Scientist: The target is the crossover junction endodeoxyribonuclease RuvC: MSTPIRILGIDPGLRHTGWGVIEQSGARLVHIAHGVIDPPTDLSMAERLGHIFEAVGELARHHAPHAAGVEETLVNANPRSALKLGQARGAAMAALAMAGVSVAEFAPRQIKLSVVGTGTADKDQVKFMVQRLLPRAGEMKLDAADALACAICAAHHLPLQMKRGAA

The starting design is an 81-residue minibinder: QDEEDEEAEEVLAVLFQYLVANSGNFSNGDLRRYRRFMRGAVREAEERLDESESERDRREYVFMRNLLDVIEEILEERARQ

Co-folded model of the target and the binder:
Amino acid sequence: MSTPIRILGIDPGLRHTGWGVIEQSGARLVHIAHGVIDPPTDLSMAERLGHIFEAVGELARHHAPHAAGVEETLVNANPRSALKLGQARGAAMAALAMAGVSVAEFAPRQIKLSVVGTGTADKDQVKFMVQRLLPRAGEMKLDAADALACAICAAHHLPLQMKRGAA
Amino acid sequence: QDEEDEEAEEVLAVLFQYLVANSGNFSNGDLRRYRRFMRGAVREAEERLDESESERDRREYVFMRNLLDVIEEILEERARQ
């Protein structure tokens, strides 16, 4: 018999940060909540990062997750976009750390592998699998679907992390 | 590397367990869509294995093949009911 483990997933973004919360009990996955953090558009960069930091911290306090998964920033041909995404990721990770939540980072390929069974799945297939693994989640924006996928990925890795940490 | 390959194998095994435990959430149409997707993924993995002949690509192919087999088995079982 497995004790339920609550996991928060984060898909960082300066304009839209996706988040999702699930519970895992053995092989069963249960949707708890999901959404998107949308900082006001008139905020400065520092204020936007502060908004993300506080919103993620509040999610951590409200949902009390045992662990969190955060998607790693993809390196692409646009260094400015990669830098900005890294800033949003940093704010989210710092908020989780300050809330005492254990954080694991996952590459996009790892998340896709965990949810679909291949590292090359497109976003439609990822969302399709998220909706079928978490049928009660209902409609969701792509950012929230990506965050839930990250949470599922973290759930896949939690037994290994829990064993190592508990020992 | 070996540790990354072992982690991937464990993750895929967990996905297999999730699929089996939660298969009731998938309609036959959902499973046929997933099967079609996985057939493409298996073909691509086979092409990579044919080019590289590496142990890593072989393990990846085998795991994807096994996942596809599970999807097909679920569909076959439902057809018998």
């Amino acid at each position: 018999m497995s004790t339920p483990i609550r996991i928060l997933g984060i898909d960082p973004g300066l304009r839209h940060t996706g988040w999702g919360v699930i519970e895992q009990s053995g092989a069963r996955l249960v949707h708890i909540a999901h959404g998107v953090i949308d900082p006001p558009t008139d905020l400065s960069m520092a204020e936007r990062l502060g908004h993300i930091f506080e919103a993620v911290g509040e999610l951590a306090r409200h949902h009390a997750p045992h662990a969190a998964g955060v998607e790693e920033t993809l390196v692409n041909a646009n260094p400015r976009s990669a830098l900005k995404l890294g800033q949003a990721r940093g704010a989210a990770m710092a908020a989780l750390a300050m809330a005492g939540v254990s954080v694991a980072e996952f590459a996009p390929r790892q998340i896709k592998l965990s949810v679909v069974g291949t590292g090359t799945a497109d976003k439609d297939q990822v969302k399709f699998m998220v909706q079928r693994l978490l049928p009660r989640a209902g409609e969701m924006k792509l950012d929230a679907a990506d965050a839930l996928a990250c949470a599922i990925c973290a759930a896949h890795h939690l037994p290994l992390q829990m064993k190592r940490g508990a020992a | 590397q070996d540790e990354e390959d072992e982690e991937a194998e464990e993750v895929l095994a967990v996905l297999f367990q999730y699929l089996v435990a939660n298969s009731g959430n998938f309609s036959n149409g959902d499973l046929r869509r997933y099967r079609r997707f996985m057939r493409g993924a298996v073909r691509e993995a086979e092409e990579r294995l044919d080019e590289s002949e590496s142990e890593r690509d072989r393990r990846e192919y085998v795991f994807m093949r096994n996942l596809l087999d599970v999807i097909e088995e679920i569909l076959e079982e439902r057809a018998r009911q």

Where does it sit?

Colleague: Binder helix 1 runs past target S114, H156 and H157, while helix 2 covers target V116, F128, M129 and R132. All structures and outcomes here are predicted rather than measured.

Scientist: What does the step with E10R and Y34W do?

Colleague: Predicted binding is weaker. In helix 1, R10 loses contact with target L160. In helix 2, W34 keeps the hydrogen bond to target V116's backbone and still touches M129, but stops packing against V116. Either mutation could be responsible.

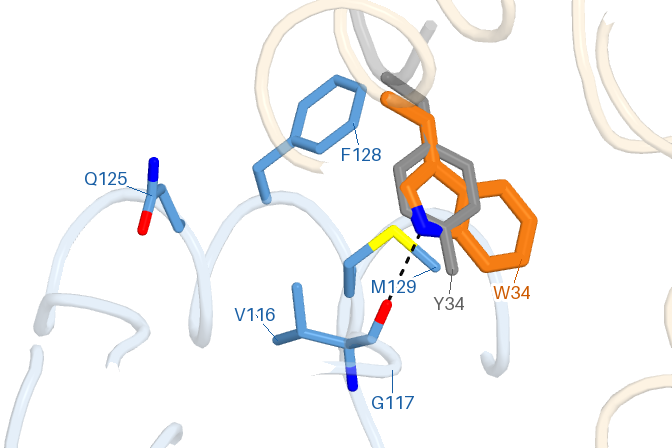
Y34W beside target V116 and M129, with the old side chain gray, the new orange and target residues blue. Dashes in these pictures mark polar contacts in a single prediction; the description keeps to bonds found in a majority of the models.

Scientist: And D30S with M64N?

Colleague: Computed binding goes down sharply. D30, in helix 2, forms a salt bridge with target R132, and M64, in helix 3, touches target T118. Serine lacks the charge for that bridge, but the variant cannot be placed reliably, so the cause is uncertain.

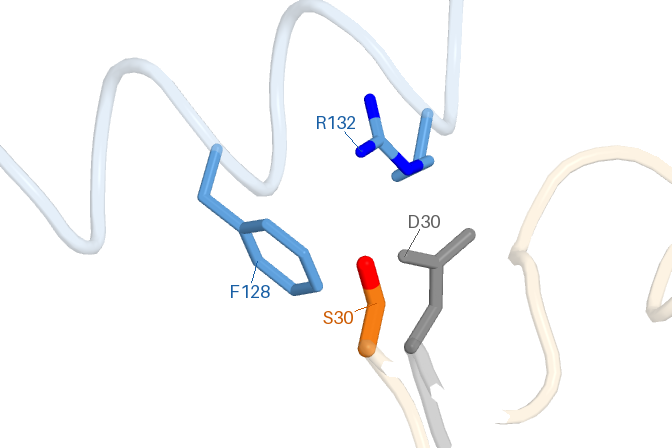
D30S overlaid on the earlier pose, near target F128 and R132.

Scientist: What about N22T and N25E?

Colleague: The predicted effect is strongly negative. These helix 1 asparagines hydrogen-bond to the target backbone at A27 and R132, respectively, and both bonds disappear. Threonine may be too short, and glutamate lacks the amide's donor group.

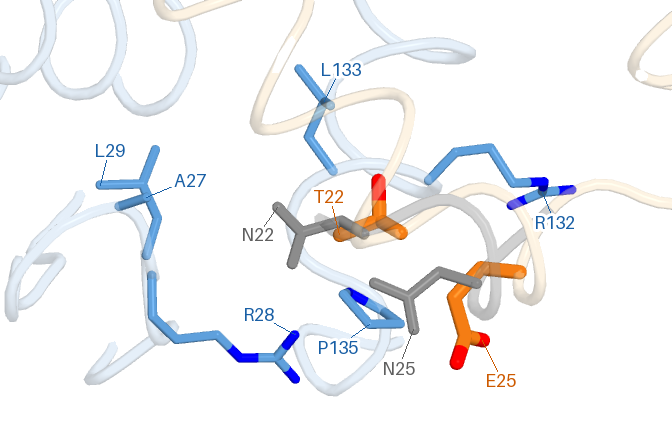
N22T and N25E near target A27, R132 and P135.

Scientist: L12V with D30K?

Colleague: Predicted binding is much weaker, with no dependable placement. Valine shortens a helix 1 side chain touching target L113 and G117, while lysine would bring a like charge toward target R132.

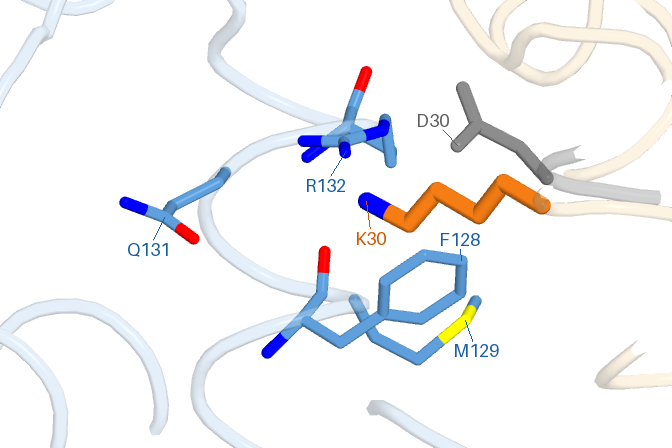
D30K overlaid on the earlier pose, near target F128 and R132.

Scientist: And L12V with D30G?

Colleague: Computed binding again goes far down, and the arrangement is unresolved. Glycine is uncharged, so repulsion cannot explain both steps. Losing the salt bridge could, though they also share L12V.

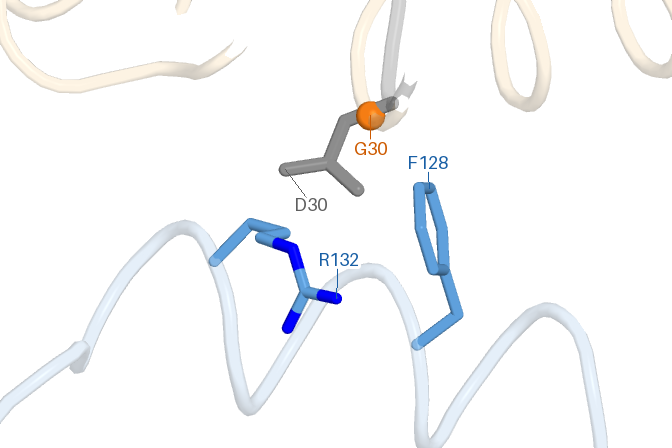
D30G overlaid on the earlier pose, beside target F128 and R132.

Scientist: How do Y18W and F26S fare?

Colleague: Predicted binding is far weaker. Y18, in helix 1, hydrogen-bonds to target Q24 and lies against A27, L29 and H156. The binder's loop residue F26 rests on target M129 and R132. Tryptophan might crowd its site and serine removes hydrophobic surface, but there is no trustworthy pose to check.

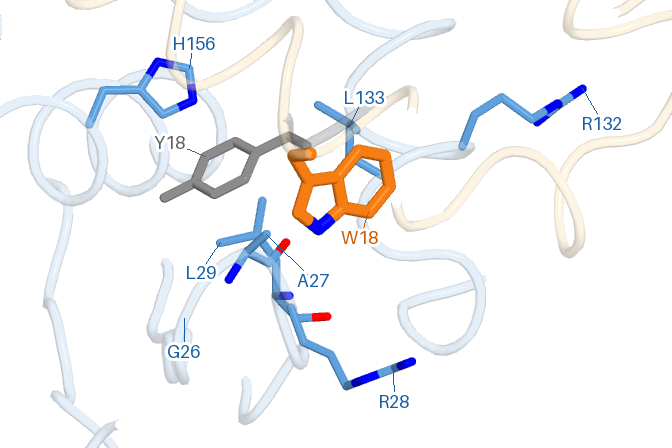
Y18W overlaid on the earlier pose, among target A27, L29 and H156.

Scientist: M64F alone?

Colleague: The predicted effect is negative. Both side chains touch target T118, so the contacts don't explain it.

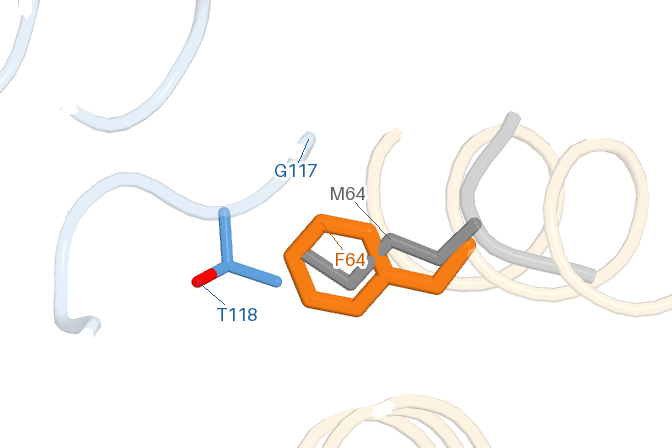
M64F beside target G117 and T118.

Scientist: V14G with F37W?

Colleague: Computed binding goes up, making this the running best. In helix 1, G14 gives up most contact with target H156. In helix 2, W37 keeps target Q125 and trades V116, T118 and A121 for F128. The larger ring may suit that aromatic neighbor, though neither mutation is isolated.

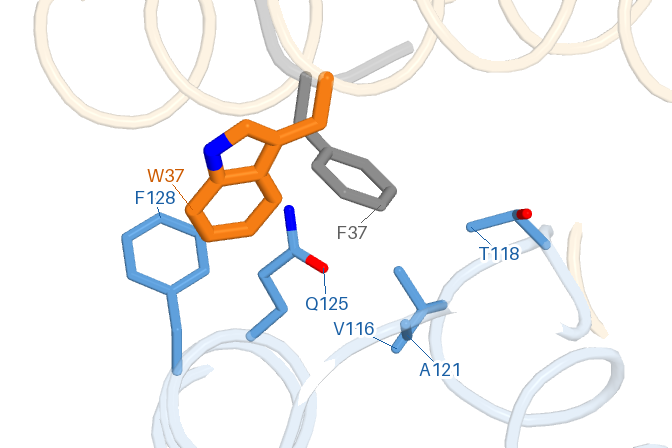
F37W among target V116, Q125 and F128.

Scientist: D30I and E44H on that design?

Colleague: The predicted effect is strongly negative, leaving the binder's position uncertain. E44, in helix 2, only grazes target T120, so the likelier cause is that isoleucine cannot pair with target R132's charge.

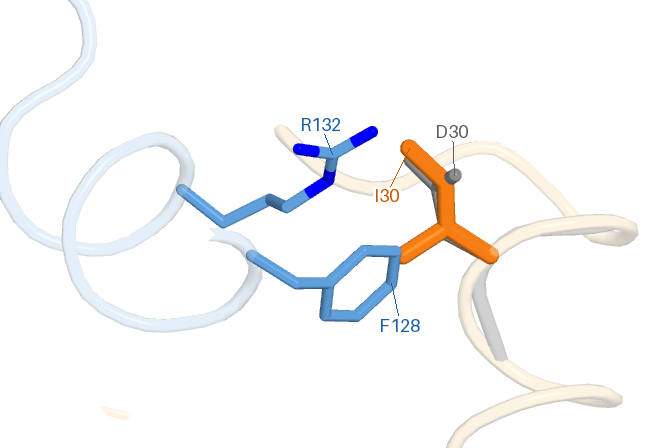
D30I overlaid on the earlier pose, near target F128 and R132.

Scientist: E7D with E60D?

Colleague: Predicted binding is about the same, so neither is kept. In helix 1, D7 leaves target H157 for L160 and a salt bridge with R164. In helix 3, the shorter D60 loses the bridge to target R109. These changes may cancel.

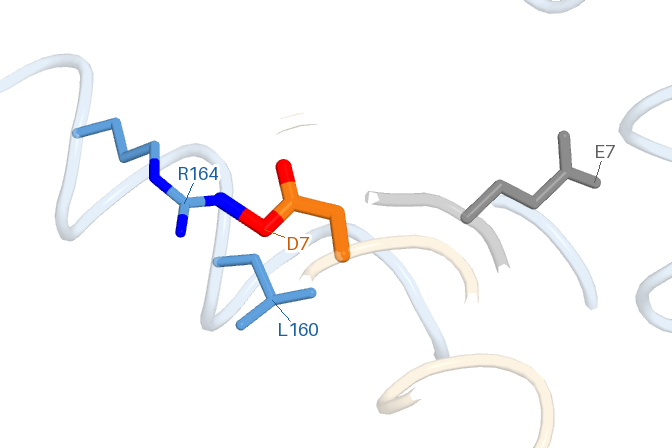
E7D near target L160 and R164, with the old binder overlaid on the new pose.

Scientist: E7M with N25D?

Colleague: Computed binding goes down. M7 keeps target H157 and adds F106, but D25 loses both packing and the backbone hydrogen bond at target R132. As with N25E, a missing donor is a plausible cause.

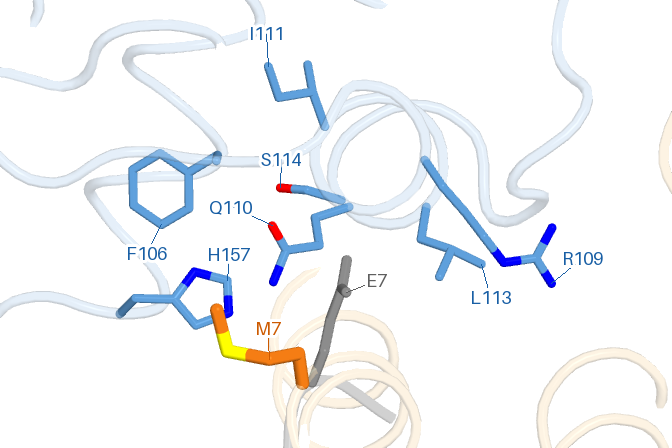
E7M near target F106 and H157.

Scientist: E7T with A41H?

Colleague: Predicted binding is weaker. H41, in helix 2, adds hydrogen bonds to target T120 and Q125, but T7 only brushes target Q110 and H157. Binder N25 and M38 also lose packing against target R132 and G117, respectively, perhaps outweighing the new bonds.

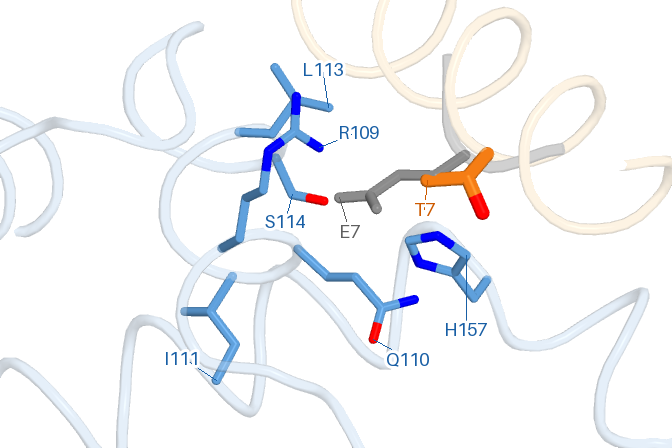
E7T near target Q110 and H157.

Scientist: What does Y18T do?

Colleague: The predicted effect is positive, and it joins the running best. T18 gives up target Q24 and A27, keeps L29, adds L133 and hydrogen-bonds to H156. The binder's G14 backbone now bonds to that histidine too, and binder F26 reaches target L133. A smaller side chain may let helix 1 settle closer.

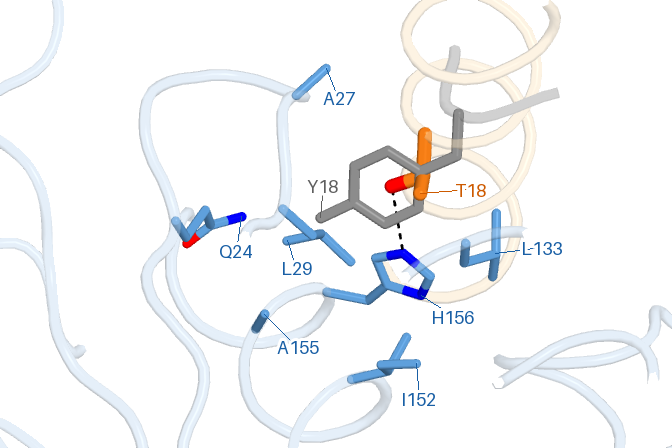
Y18T among target L29, L133 and H156.

Scientist: E10R by itself?

Colleague: Computed binding is essentially level, and the running best stands. R10 exchanges packing against target L160 for glancing contact with H156 and H157, suggesting that this packing matters little here.

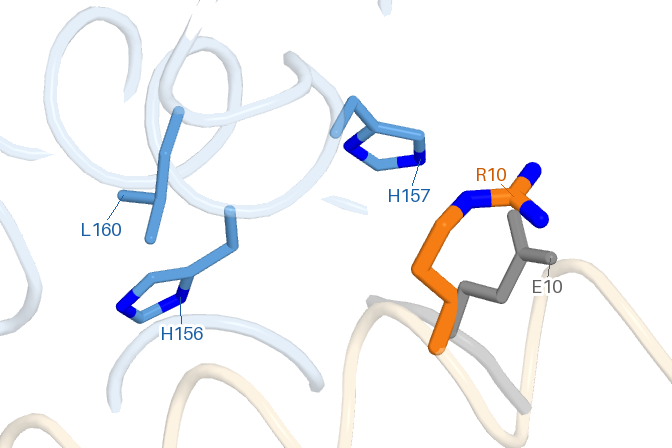
E10R near target H156, H157 and L160.

Scientist: Y34N with F63L?

Colleague: Predicted binding is much weaker. N34 loses the hydrogen bond to target V116's backbone and scarcely reaches V116 or M129. Position 63, in helix 3, has no stable target contact either way, so the lost ring at 34 is the likelier cause, although F63L could affect the fold.

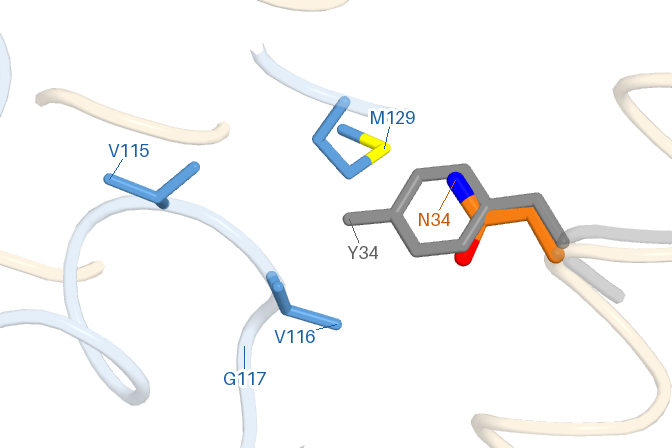
Y34N beside target V116 and M129.

Scientist: E7R with Y34W?

Colleague: The predicted effect is roughly neutral, and neither carries forward. R7 trades target L160 for Q110, H157 and a hydrogen bond to E105's backbone. W34 preserves the tyrosine's contacts, presumably because it also offers a ring and a donor. Binder E10 and T18 lose some packing, possibly offsetting the gains.

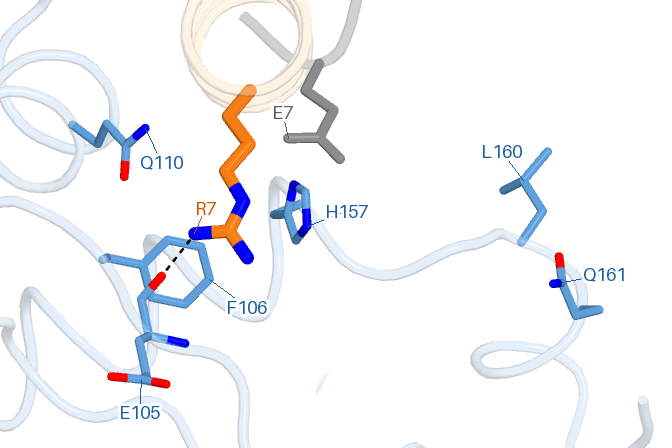
E7R near target E105, Q110 and H157.

Scientist: V11S with Y34W?

Colleague: Predicted binding is stronger, and both enter the running best. In helix 1, V11 simply rests against target S114 and H157, whereas S11 hydrogen-bonds to target H157 and Q110's backbone. Binder A8 and E10 gain bonds to the same pair. W34 keeps its bond to target V116 but loses packing there. Since earlier Y34W steps bring no gain, serine's fit to this polar patch may be the reason, but it is not isolated.

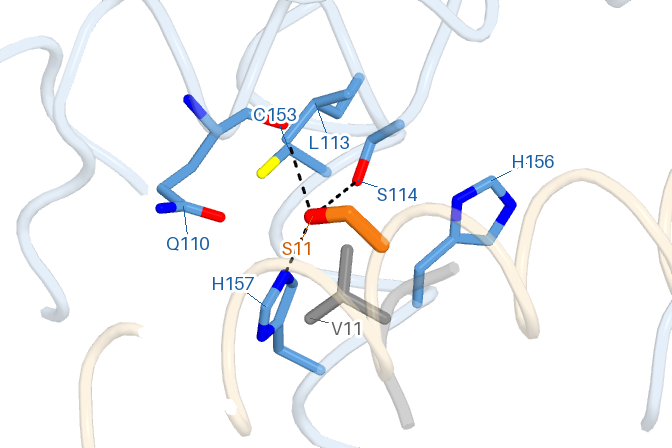
V11S among target Q110, S114 and H157.

Scientist: S11D with L15V?

Colleague: Computed binding hardly changes, so the running best stays. D11 touches target H157 but loses serine's hydrogen bonds. Along helix 1, V15 keeps target S114 and swaps V115 and V116 for H156. Binder L19 gains packing against target V115 and L133, which may compensate.

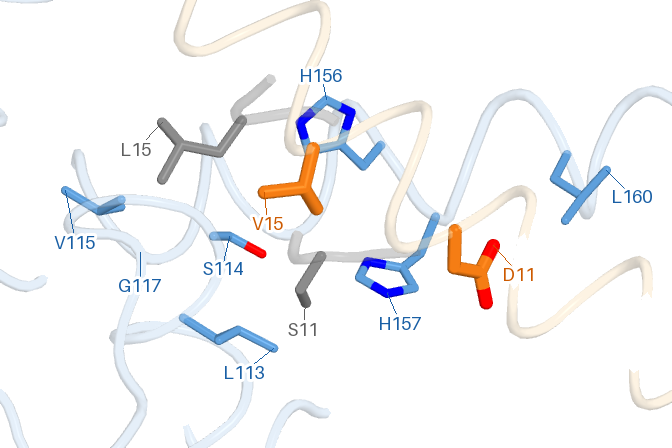
S11D and L15V near target S114, H156 and H157.

Scientist: Which design is best overall?

Colleague: The one carrying V11S, V14G, Y18T, Y34W and F37W. Its predicted binding is far stronger than the starting design's, and its interface is confidently modelled: QDEEDEEAEESLAGLFQTLVANSGNFSNGDLRRWRRWMRGAVREAEERLDESESERDRREYVFMRNLLDVIEEILEERARQ

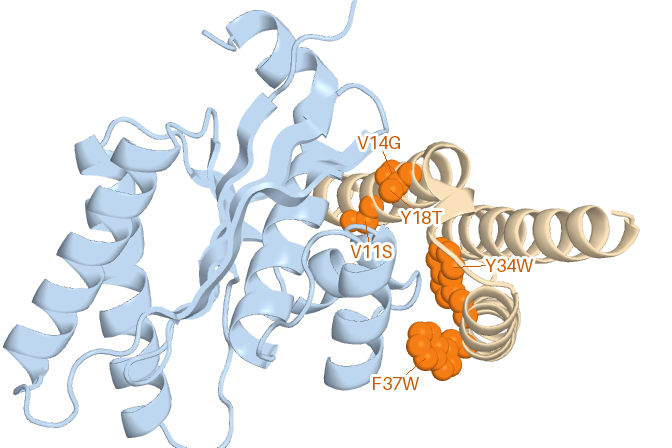
The final complex, with the target pale blue, the binder pale orange and side chains that differ from the start as orange spheres.

Scientist: What does this target want from a binder?

Colleague: On helix 1, the predictions favor small residues facing target H156 and H157: serine at 11, glycine at 14 and threonine at 18, though only the threonine's benefit is shown alone. They also favor asparagines at 22 and 25 to bond with the target backbone, and retain binder F26 against target M129 and L133.

On helix 2, they favor aspartate at 30 opposite target R132, an aromatic donor at 34 for target V116's backbone, and tryptophan at 37 against target F128. Binder positions 7 and 10 appear more tolerant.

The changes to avoid, judging from paired mutations, are removing the charge at 30, putting an acid at 25, and replacing the rings at 26 or 34 with small polar side chains.